# Side-chain replacements in a minibinder against a bacterial PAS domain-containing protein

The target is a PAS domain-containing protein from bacteria.

Target sequence: MDKHEHRAELVSGFLKEQKEIFDLSDQGIYAFLDDDCRVCNSKFAKMLGYDSPEEWFKVNVKGAFPSVFLANKSQQTLVNAYQRAIEKGVGSTIEVTWKKKSGGDVDTTVILVPVAYQGHTFALHFVS

Starting binder sequence: SETERLQAELAILQAEIQRLDDKFIEALRAGLYDDDGIYEFSAEEDKHFRAVALRIYKIFRALE

A model of the two together, with the target as the first chain:
């Protein structure tokens, strides 16, 4: 198993194990390891105008999650906060404007928390 | 029961996340975000929210 496929299974396994907790939350939640290793709850998918977490996951990001999902003004902020979480283990909050599937925007606050699972650090994002 | 106790604890953890939202809205209004637009957790908040995340994982494992 190459490193990329192993990381994909880790994120999917983590969110499968945490599904009941995340589906009880009033917030949108997504976990992100990299562009090909991400999952979200139904609340987050609906915030962005997707019908399901599966539809959201199937969007082709072409290695550029920020440019596909975020308004231009929020892209560097999220990248920087994510890097701090992964590299320094520092949680944070930021303001993020997302691109909706329909083409409009939604303004949110994101609480970003680094989480360790099976030897990898993920960032959990709580979006409201 | 143990399940009820764990579910009550989970509700408390979710409420802590919600309190963070309120605090960060106040920080935004006060201009406390840094030059990158980021409001980092304090050292105490980092310690707390790593513990929250670990406890959420342990509750999930216990309810499995």
């Amino acid at each position: 198993m190459d490193k990329h496929e192993h990381r994909a299974e880790l994120v999917s396994g983590f969110l499968k194990e945490q599904k009941e907790i995340f589906d009880l939350s009033d917030q949108g939640i997504y976990a992100f390891l990299d562009d090909d290793c991400r999952v979200c709850n139904s609340k987050f998918a609906k915030m962005l105008g997707y019908d399901s977490p599966e539809e959201w996951f199937k969007v082709n990001v072409k290695g550029a999650f920020p440019s596909v999902f975020l308004a231009n003004k929020s892209q560097q902020t999220l990248v920087n906060a994510y890097q701090r979480a992964i590299e320094k283990g520092v949680g944070s909050t930021i303001e993020v404007t997302w691109k909706k599937k329909s083409g409009g925007d939604v303004d949110t606050t994101v609480i970003l928390v680094p989480v360790a699972y099976q030897g990898h650090t993920f960032a959990l994002h709580f979006v409201s | 029961s143990e399940t009820e106790r764990l579910q009550a604890e989970l509700a408390i953890l979710q409420a802590e996340i919600q309190r963070l939202d309120d605090k960060f809205i106040e920080a935004l209004r006060a201009g406390l975000y840094d030059d990158d637009g980021i409001y980092e957790f304090s050292a105490e908040e980092d310690k707390h929210f790593r513990a929250v995340a670990l406890r959420i994982y342990k509750i999930f494992r216990a309810l499995e």

Every structure and every effect on binding described here is predicted by computation, and none is measured.

## Step 1: p.Asp46Lys

With p.Asp46Lys, in the binder's second helix, computed binding goes down sharply. The aspartate hydrogen bonds to the backbone of target Gly91, whereas the lysine variant cannot be placed reliably on the target. A long, positive side chain probably fits poorly so close to the target backbone. The starting design remains the running best.

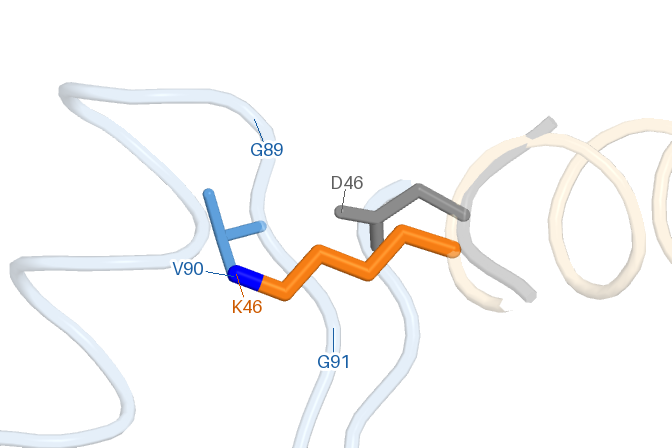
The p.Asp46Lys variant is laid onto the earlier pose, with the old side chain gray, the new one orange, and target Gly89, Val90 and Gly91 blue. Throughout, dashed lines are the polar contacts of just the one model drawn; the text goes by what most predictions agree on, which may be fewer bonds.

## Step 2: p.Ile38Glu

The loop replacement p.Ile38Glu is predicted to be strongly deleterious. Isoleucine nestles among target Asn80, Ala81, Arg84 and Ile94, and with glutamate no dependable arrangement of the complex emerges. Despite the nearby arginine, this site seems to need nonpolar packing, and burying a charge is generally costly.

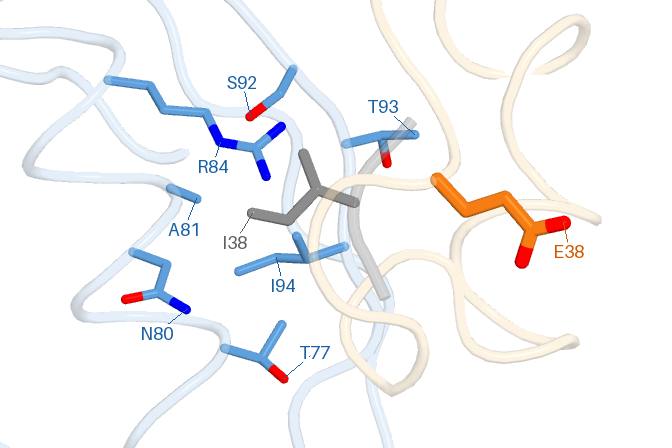
The p.Ile38Glu variant is superimposed on the earlier pose beside target Asn80, Ala81, Arg84 and Ile94.

## Step 3: p.Phe41Val

On the binder's strand, p.Phe41Val lowers computed binding. Phenylalanine pairs its backbone with target Gly91 and rests against Gly91, Ser92, Ile111 and Val113. The variant's position on the target is uncertain, but valine is plausibly too short to cover this patch.

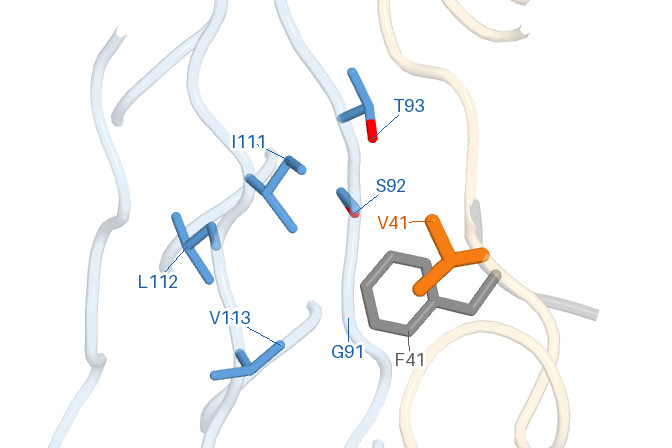
Target Gly91, Ser92, Ile111 and Val113 are drawn around p.Phe41Val.

## Step 4: p.Arg50His

The replacement p.Arg50His, in the second helix, is predicted to be beneficial. Arginine hydrogen bonds to the backbone of target Gly89. Histidine instead bonds to the backbone of target Pro114 and lies against Val115, so the compact ring may help by combining a polar contact with packing. This variant becomes the running best.

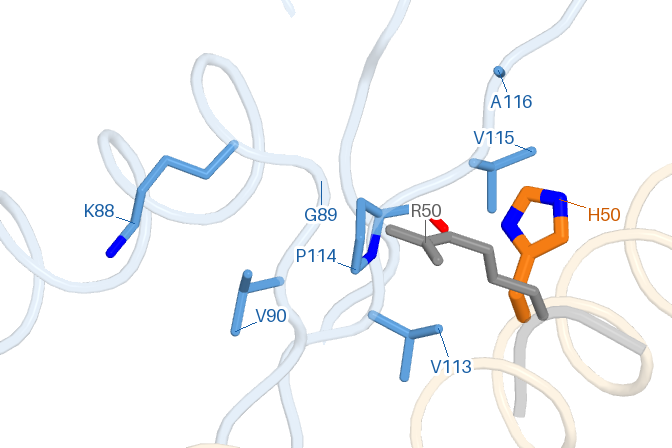
The p.Arg50His site is shown with target Gly89, Pro114 and Val115.

## Step 5: p.Gln14Arg

After p.Gln14Arg, in the first helix, computed binding falls steeply. In the running best, glutamine only grazes target Phe22, Ser25, Gln27 and Ile29, and arginine merely brushes Asp26. Binder Tyr39 and Phe49 even gain packing, so the contacts do not explain the loss.

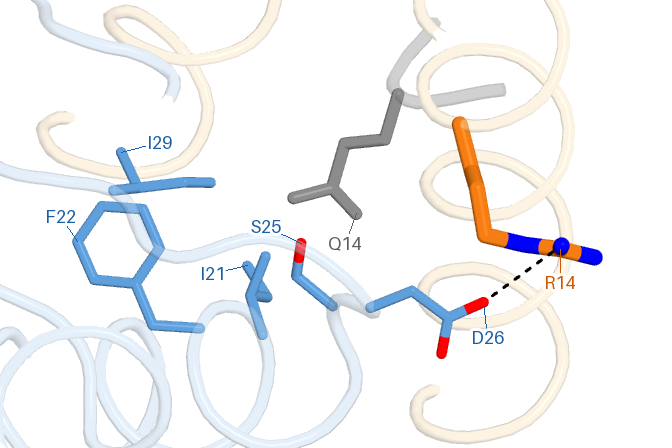
The replacement p.Gln14Arg appears near target Phe22, Ser25, Asp26 and Ile29.

## Step 6: p.Tyr57Asp

In the second helix, p.Tyr57Asp is predicted to be highly deleterious. Tyrosine sits against an aromatic cluster of target Phe14, Tyr117 and Phe122, while aspartate finds no lasting partner. Binder Ala53 and Ile56 also come away from target Val113 and Phe126, respectively. A small, charged group is probably a poor substitute for the ring's broad surface.

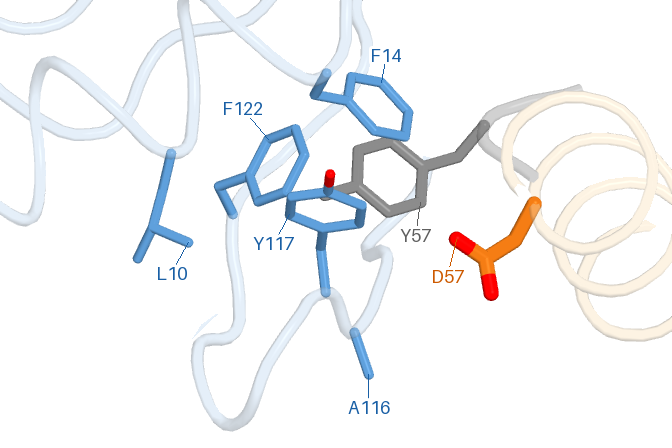
Target Phe14, Tyr117 and Phe122 are shown beside p.Tyr57Asp.

## Step 7: p.Leu54Gln

With p.Leu54Gln, also in the second helix, computed binding goes down. Leucine contacts target Val115, whereas glutamine lies against target Ala116 and hydrogen bonds to its backbone. The new bond apparently does not repay the lost hydrophobic contact, perhaps because the amide must shed water to form it.

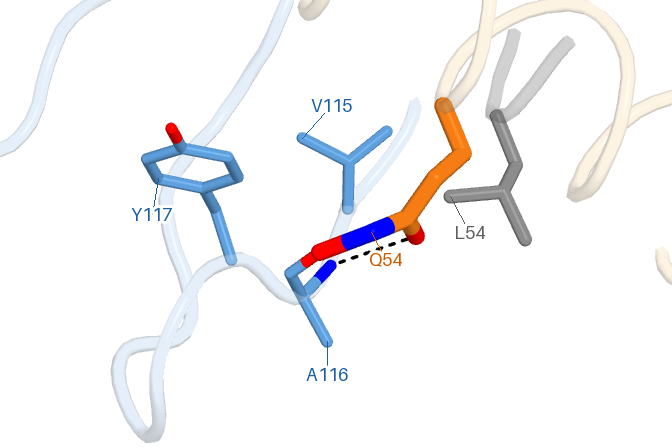
The p.Leu54Gln site is drawn with target Val115, Ala116 and Tyr117.

## Step 8: p.Ile17Phe

With p.Ile17Phe, in the first helix, computed binding goes up. Phenylalanine keeps isoleucine's contact with target Phe126 and also reaches Gln27. The binder shifts, bringing its Phe49 against target Ile111 and Phe126 and its Glu64 near the like-charged target Glu20, while some packing on target Arg84 and Val113 is lost. The benefit may owe as much to this repositioning as to the ring itself. The replacement is carried forward.

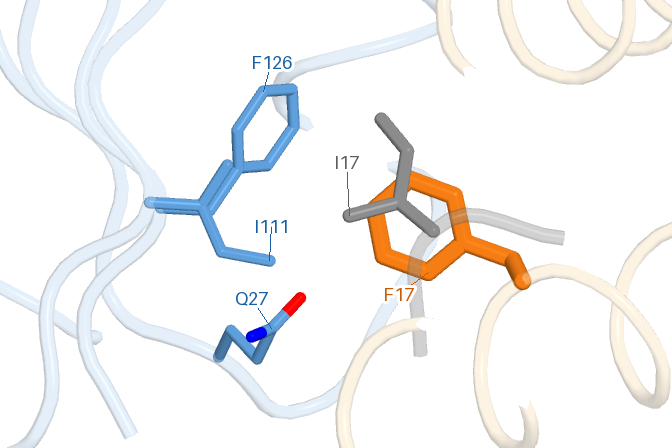
The replacement p.Ile17Phe is seen with target Gln27, Ile111 and Phe126.

## Step 9: p.Thr3Ile

Near the start of the first helix, p.Thr3Ile is predicted to be strongly deleterious. Neither side chain stays in contact with the target. The binder nevertheless moves: its Asp21, Ile25 and Leu28 lose packing on target Ile111, Thr109 and Thr93, respectively, while other contacts form. The effect appears indirect, and local contacts offer no cause.

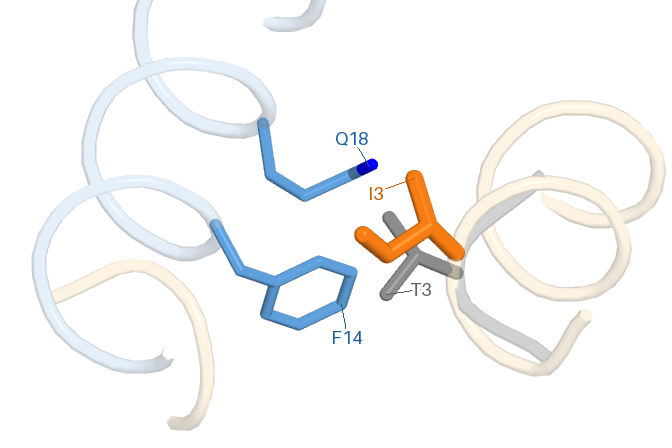
For p.Thr3Ile, the old binder is laid onto the new pose, with target Phe14 and Gln18 drawn.

## Step 10: p.Tyr39His

The strand replacement p.Tyr39His brings computed binding down. Both residues pair their backbone with target Thr93, but only tyrosine also packs against it. Strand pairing is a main-chain interaction, yet the larger side chain seems to add useful surface on top of it.

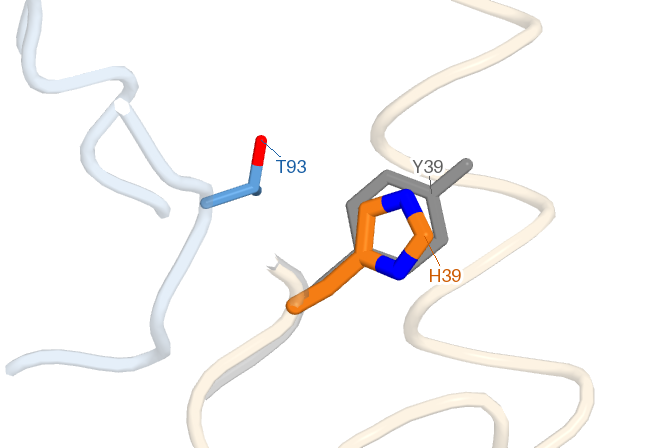
Target Thr93 is shown next to p.Tyr39His.

## Step 11: p.Glu40Asp

At the next strand position, p.Glu40Asp is predicted to be deleterious. Glutamate forms salt bridges with target Arg84 and Lys88 and leans on Val90. Aspartate retains only the bridge to Arg84. Since the charge is unchanged, the shorter reach is the likely cause.

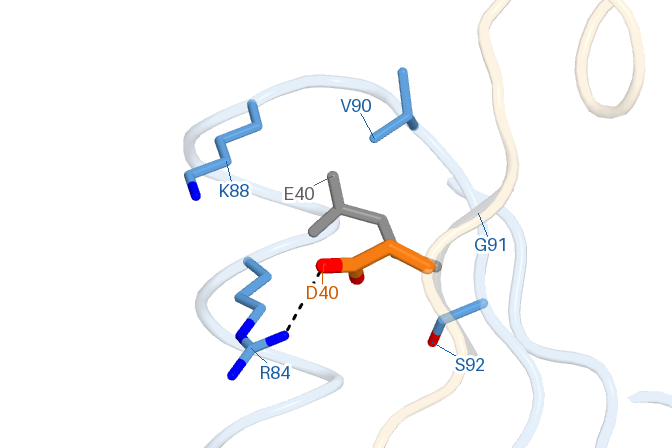
The p.Glu40Asp site appears with target Arg84, Lys88 and Val90.

## Step 12: p.Glu64Gln

At the binder's C-terminus, p.Glu64Gln sends computed binding up by a large margin. Glutamate holds a negative charge close to target Glu20, whereas neutral glutamine just skims Glu20 and Ile21. Binder Tyr57 gains packing and a hydrogen bond with target Gln18, and binder Arg61 settles against target Ile21. Relief of repulsion probably lets this end of the helix sit better. The variant is the new running best.

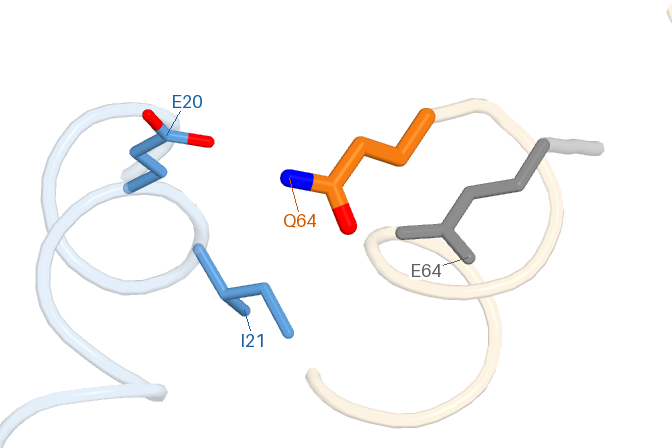
Target Glu20 and Ile21 are drawn near p.Glu64Gln.

## Step 13: p.Asp21Ser

In the first helix, p.Asp21Ser reduces computed binding. Aspartate lies against target Ile111 and hydrogen bonds to Ser128. Serine loses that bond and makes only glancing contact with target Gln27 and Ile111. Contacts elsewhere change in both directions, but the missing bond is a plausible cause.

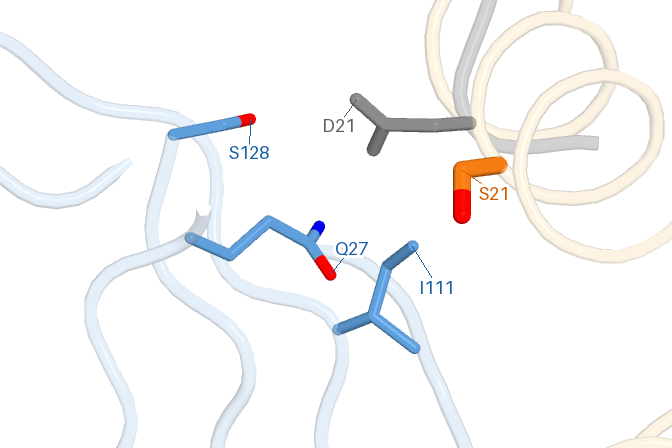
The replacement p.Asp21Ser is shown with target Gln27, Ile111 and Ser128.

## Step 14: p.Phe41Trp

Back on the strand, p.Phe41Trp is predicted to be severely deleterious. Tryptophan keeps the backbone pairing with target Gly91 and the contact with Ser92, and adds a hydrogen bond to Thr93, but it gives up packing on Gly91 and Ile111. Together with the valine result, this suggests a site matched to phenylalanine in size and shape.

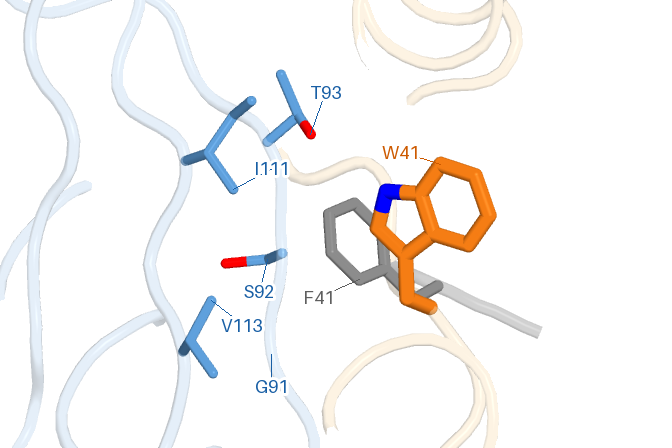
Target Gly91, Ser92, Thr93 and Ile111 are drawn around p.Phe41Trp.

## Step 15: p.Asp21Thr

With p.Asp21Thr, in the first helix, computed binding goes down. Unlike serine, threonine preserves the packing on target Ile111, yet it too lacks the hydrogen bond to target Ser128. This strengthens the inference that aspartate's polar contact matters in this pose.

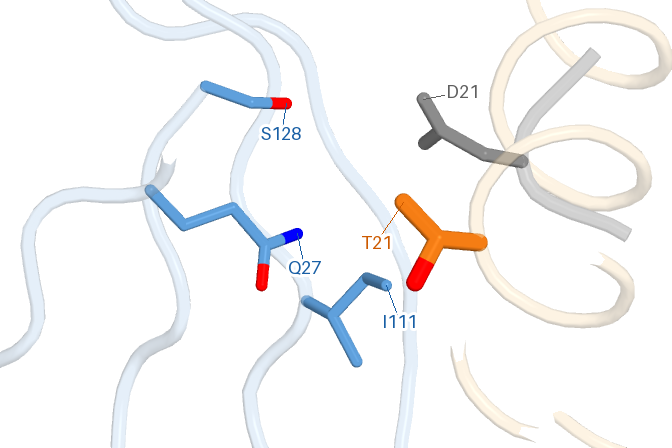
The p.Asp21Thr site is seen beside target Gln27, Ile111 and Ser128.

## Step 16: p.Asp46Ala and p.Phe60Lys

Made together in the second helix, p.Asp46Ala and p.Phe60Lys are predicted to be beneficial. Alanine exchanges aspartate's hydrogen bond to the target Gly91 backbone for nonpolar contact with target Val113. Lysine gives up phenylalanine's packing on target Ile21, Leu24 and Ser25, and only grazes Leu24.

Elsewhere, binder Asp36 gains a hydrogen bond to target Asn80, and binder Ile38 and Tyr39 gain packing on target Ser92 and Thr93, while binder Phe17 and Asp21 lose theirs. The small alanine may let the loop and strand sit closer, and lysine may suit the nearby acidic target helix, but neither replacement can be credited alone. Both enter the running best.

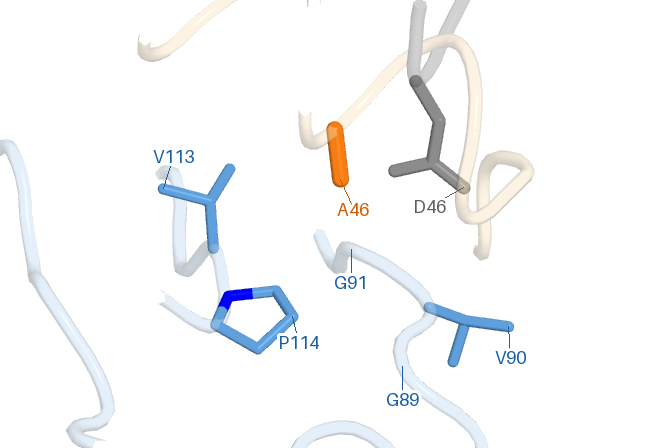
The replacement p.Asp46Ala is shown with target Gly91, Val113 and Pro114.

## Step 17: p.Phe17Val

The first-helix replacement p.Phe17Val is predicted to be neutral. By now phenylalanine only brushes target Gln27, and valine makes no persistent contact. The ring favored in step 8 seems to matter little once its packing is gone. The running best keeps Phe17.

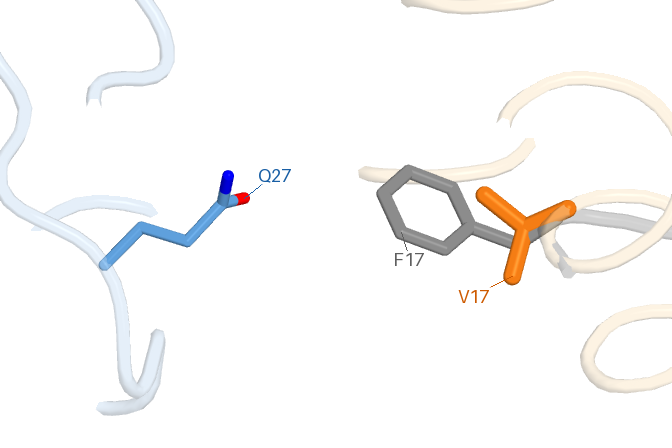
Target Gln27 is drawn near p.Phe17Val.

## Step 18: p.Ala43Phe

Early in the second helix, p.Ala43Phe leaves computed binding about the same. Alanine lies at the fringe of target Lys88, Gly89 and Val90, and phenylalanine rests on Gly89. A glycine in a loop probably offers the ring little nonpolar surface to bury. The running best keeps Ala43.

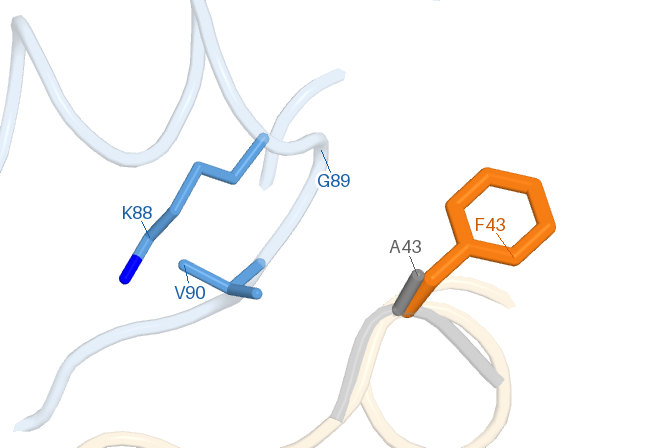
The p.Ala43Phe site appears with target Lys88, Gly89 and Val90.

## Step 19: p.Ala46Met

With p.Ala46Met, in the second helix, computed binding drops. Methionine extends alanine's contact with target Val113 to Val90, Gly91 and Pro114, but binder Asp36 loses its hydrogen bond to target Asn80. As with lysine in step 1, a long side chain here may disturb how the binder sits, even when it touches more of the target.

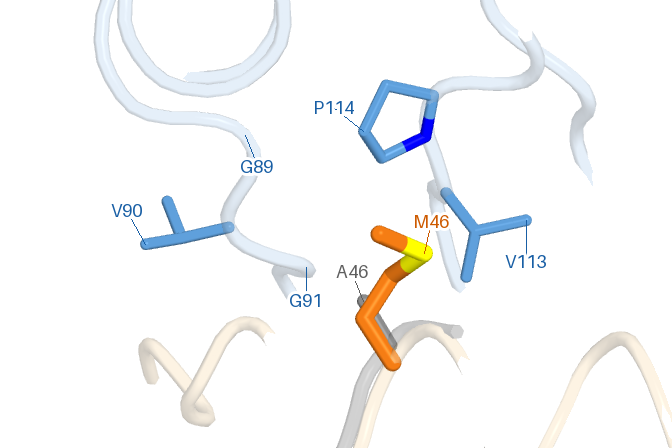
Target Val90, Gly91, Val113 and Pro114 are shown around p.Ala46Met.

## What the predictions favor against this target

The best design overall comes from step 16 and carries p.Ile17Phe, p.Asp46Ala, p.Arg50His, p.Phe60Lys and p.Glu64Gln. Its computed binding is far above that of the start, and its interface is predicted with confidence.

Final binder sequence: SETERLQAELAILQAEFQRLDDKFIEALRAGLYDDDGIYEFSAEEAKHFHAVALRIYKIKRALQ

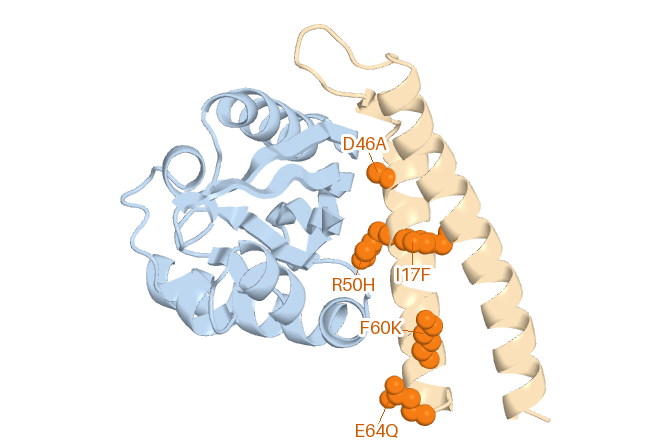
The whole final complex is shown with the target pale blue, the binder pale orange, and the side chains that differ from the start as orange spheres.

The modelled interface centers on the binder's loop and strand. Binder Tyr39 and Phe41 pair their backbones with target Thr93 and Gly91. The predictions favor nonpolar isoleucine at binder position 38, tyrosine over histidine at 39, and phenylalanine over both valine and tryptophan at 41. Binder Asp34, Asp36 and Glu40 form salt bridges with target Arg84, with the longer acid preferred at 40.

The helices add packing. Binder Phe24, Leu28, Phe49 and Ala53, none of them varied here, cover target strand residues including Thr93, Ile111 and Phe126. The predictions favor a small residue at binder position 46, histidine at 50, nonpolar leucine at 54 and aromatic tyrosine at 57. The last two are tested in an earlier pose, and in the final design both lie against target Ile21. Aspartate is preferred at binder position 21 while it reaches target Ser128, and position 17 ends up tolerating valine.

Near the binder's C-terminus the target is acidic: binder Lys58 and Arg61 bridge to target Glu20, and Arg61 also to target Asp23. The predictions therefore argue against a negative side chain at binder position 64. They also disfavor acids at 38 and 57, long side chains at 46 and, for reasons the contacts leave open, arginine at 14 and isoleucine at 3.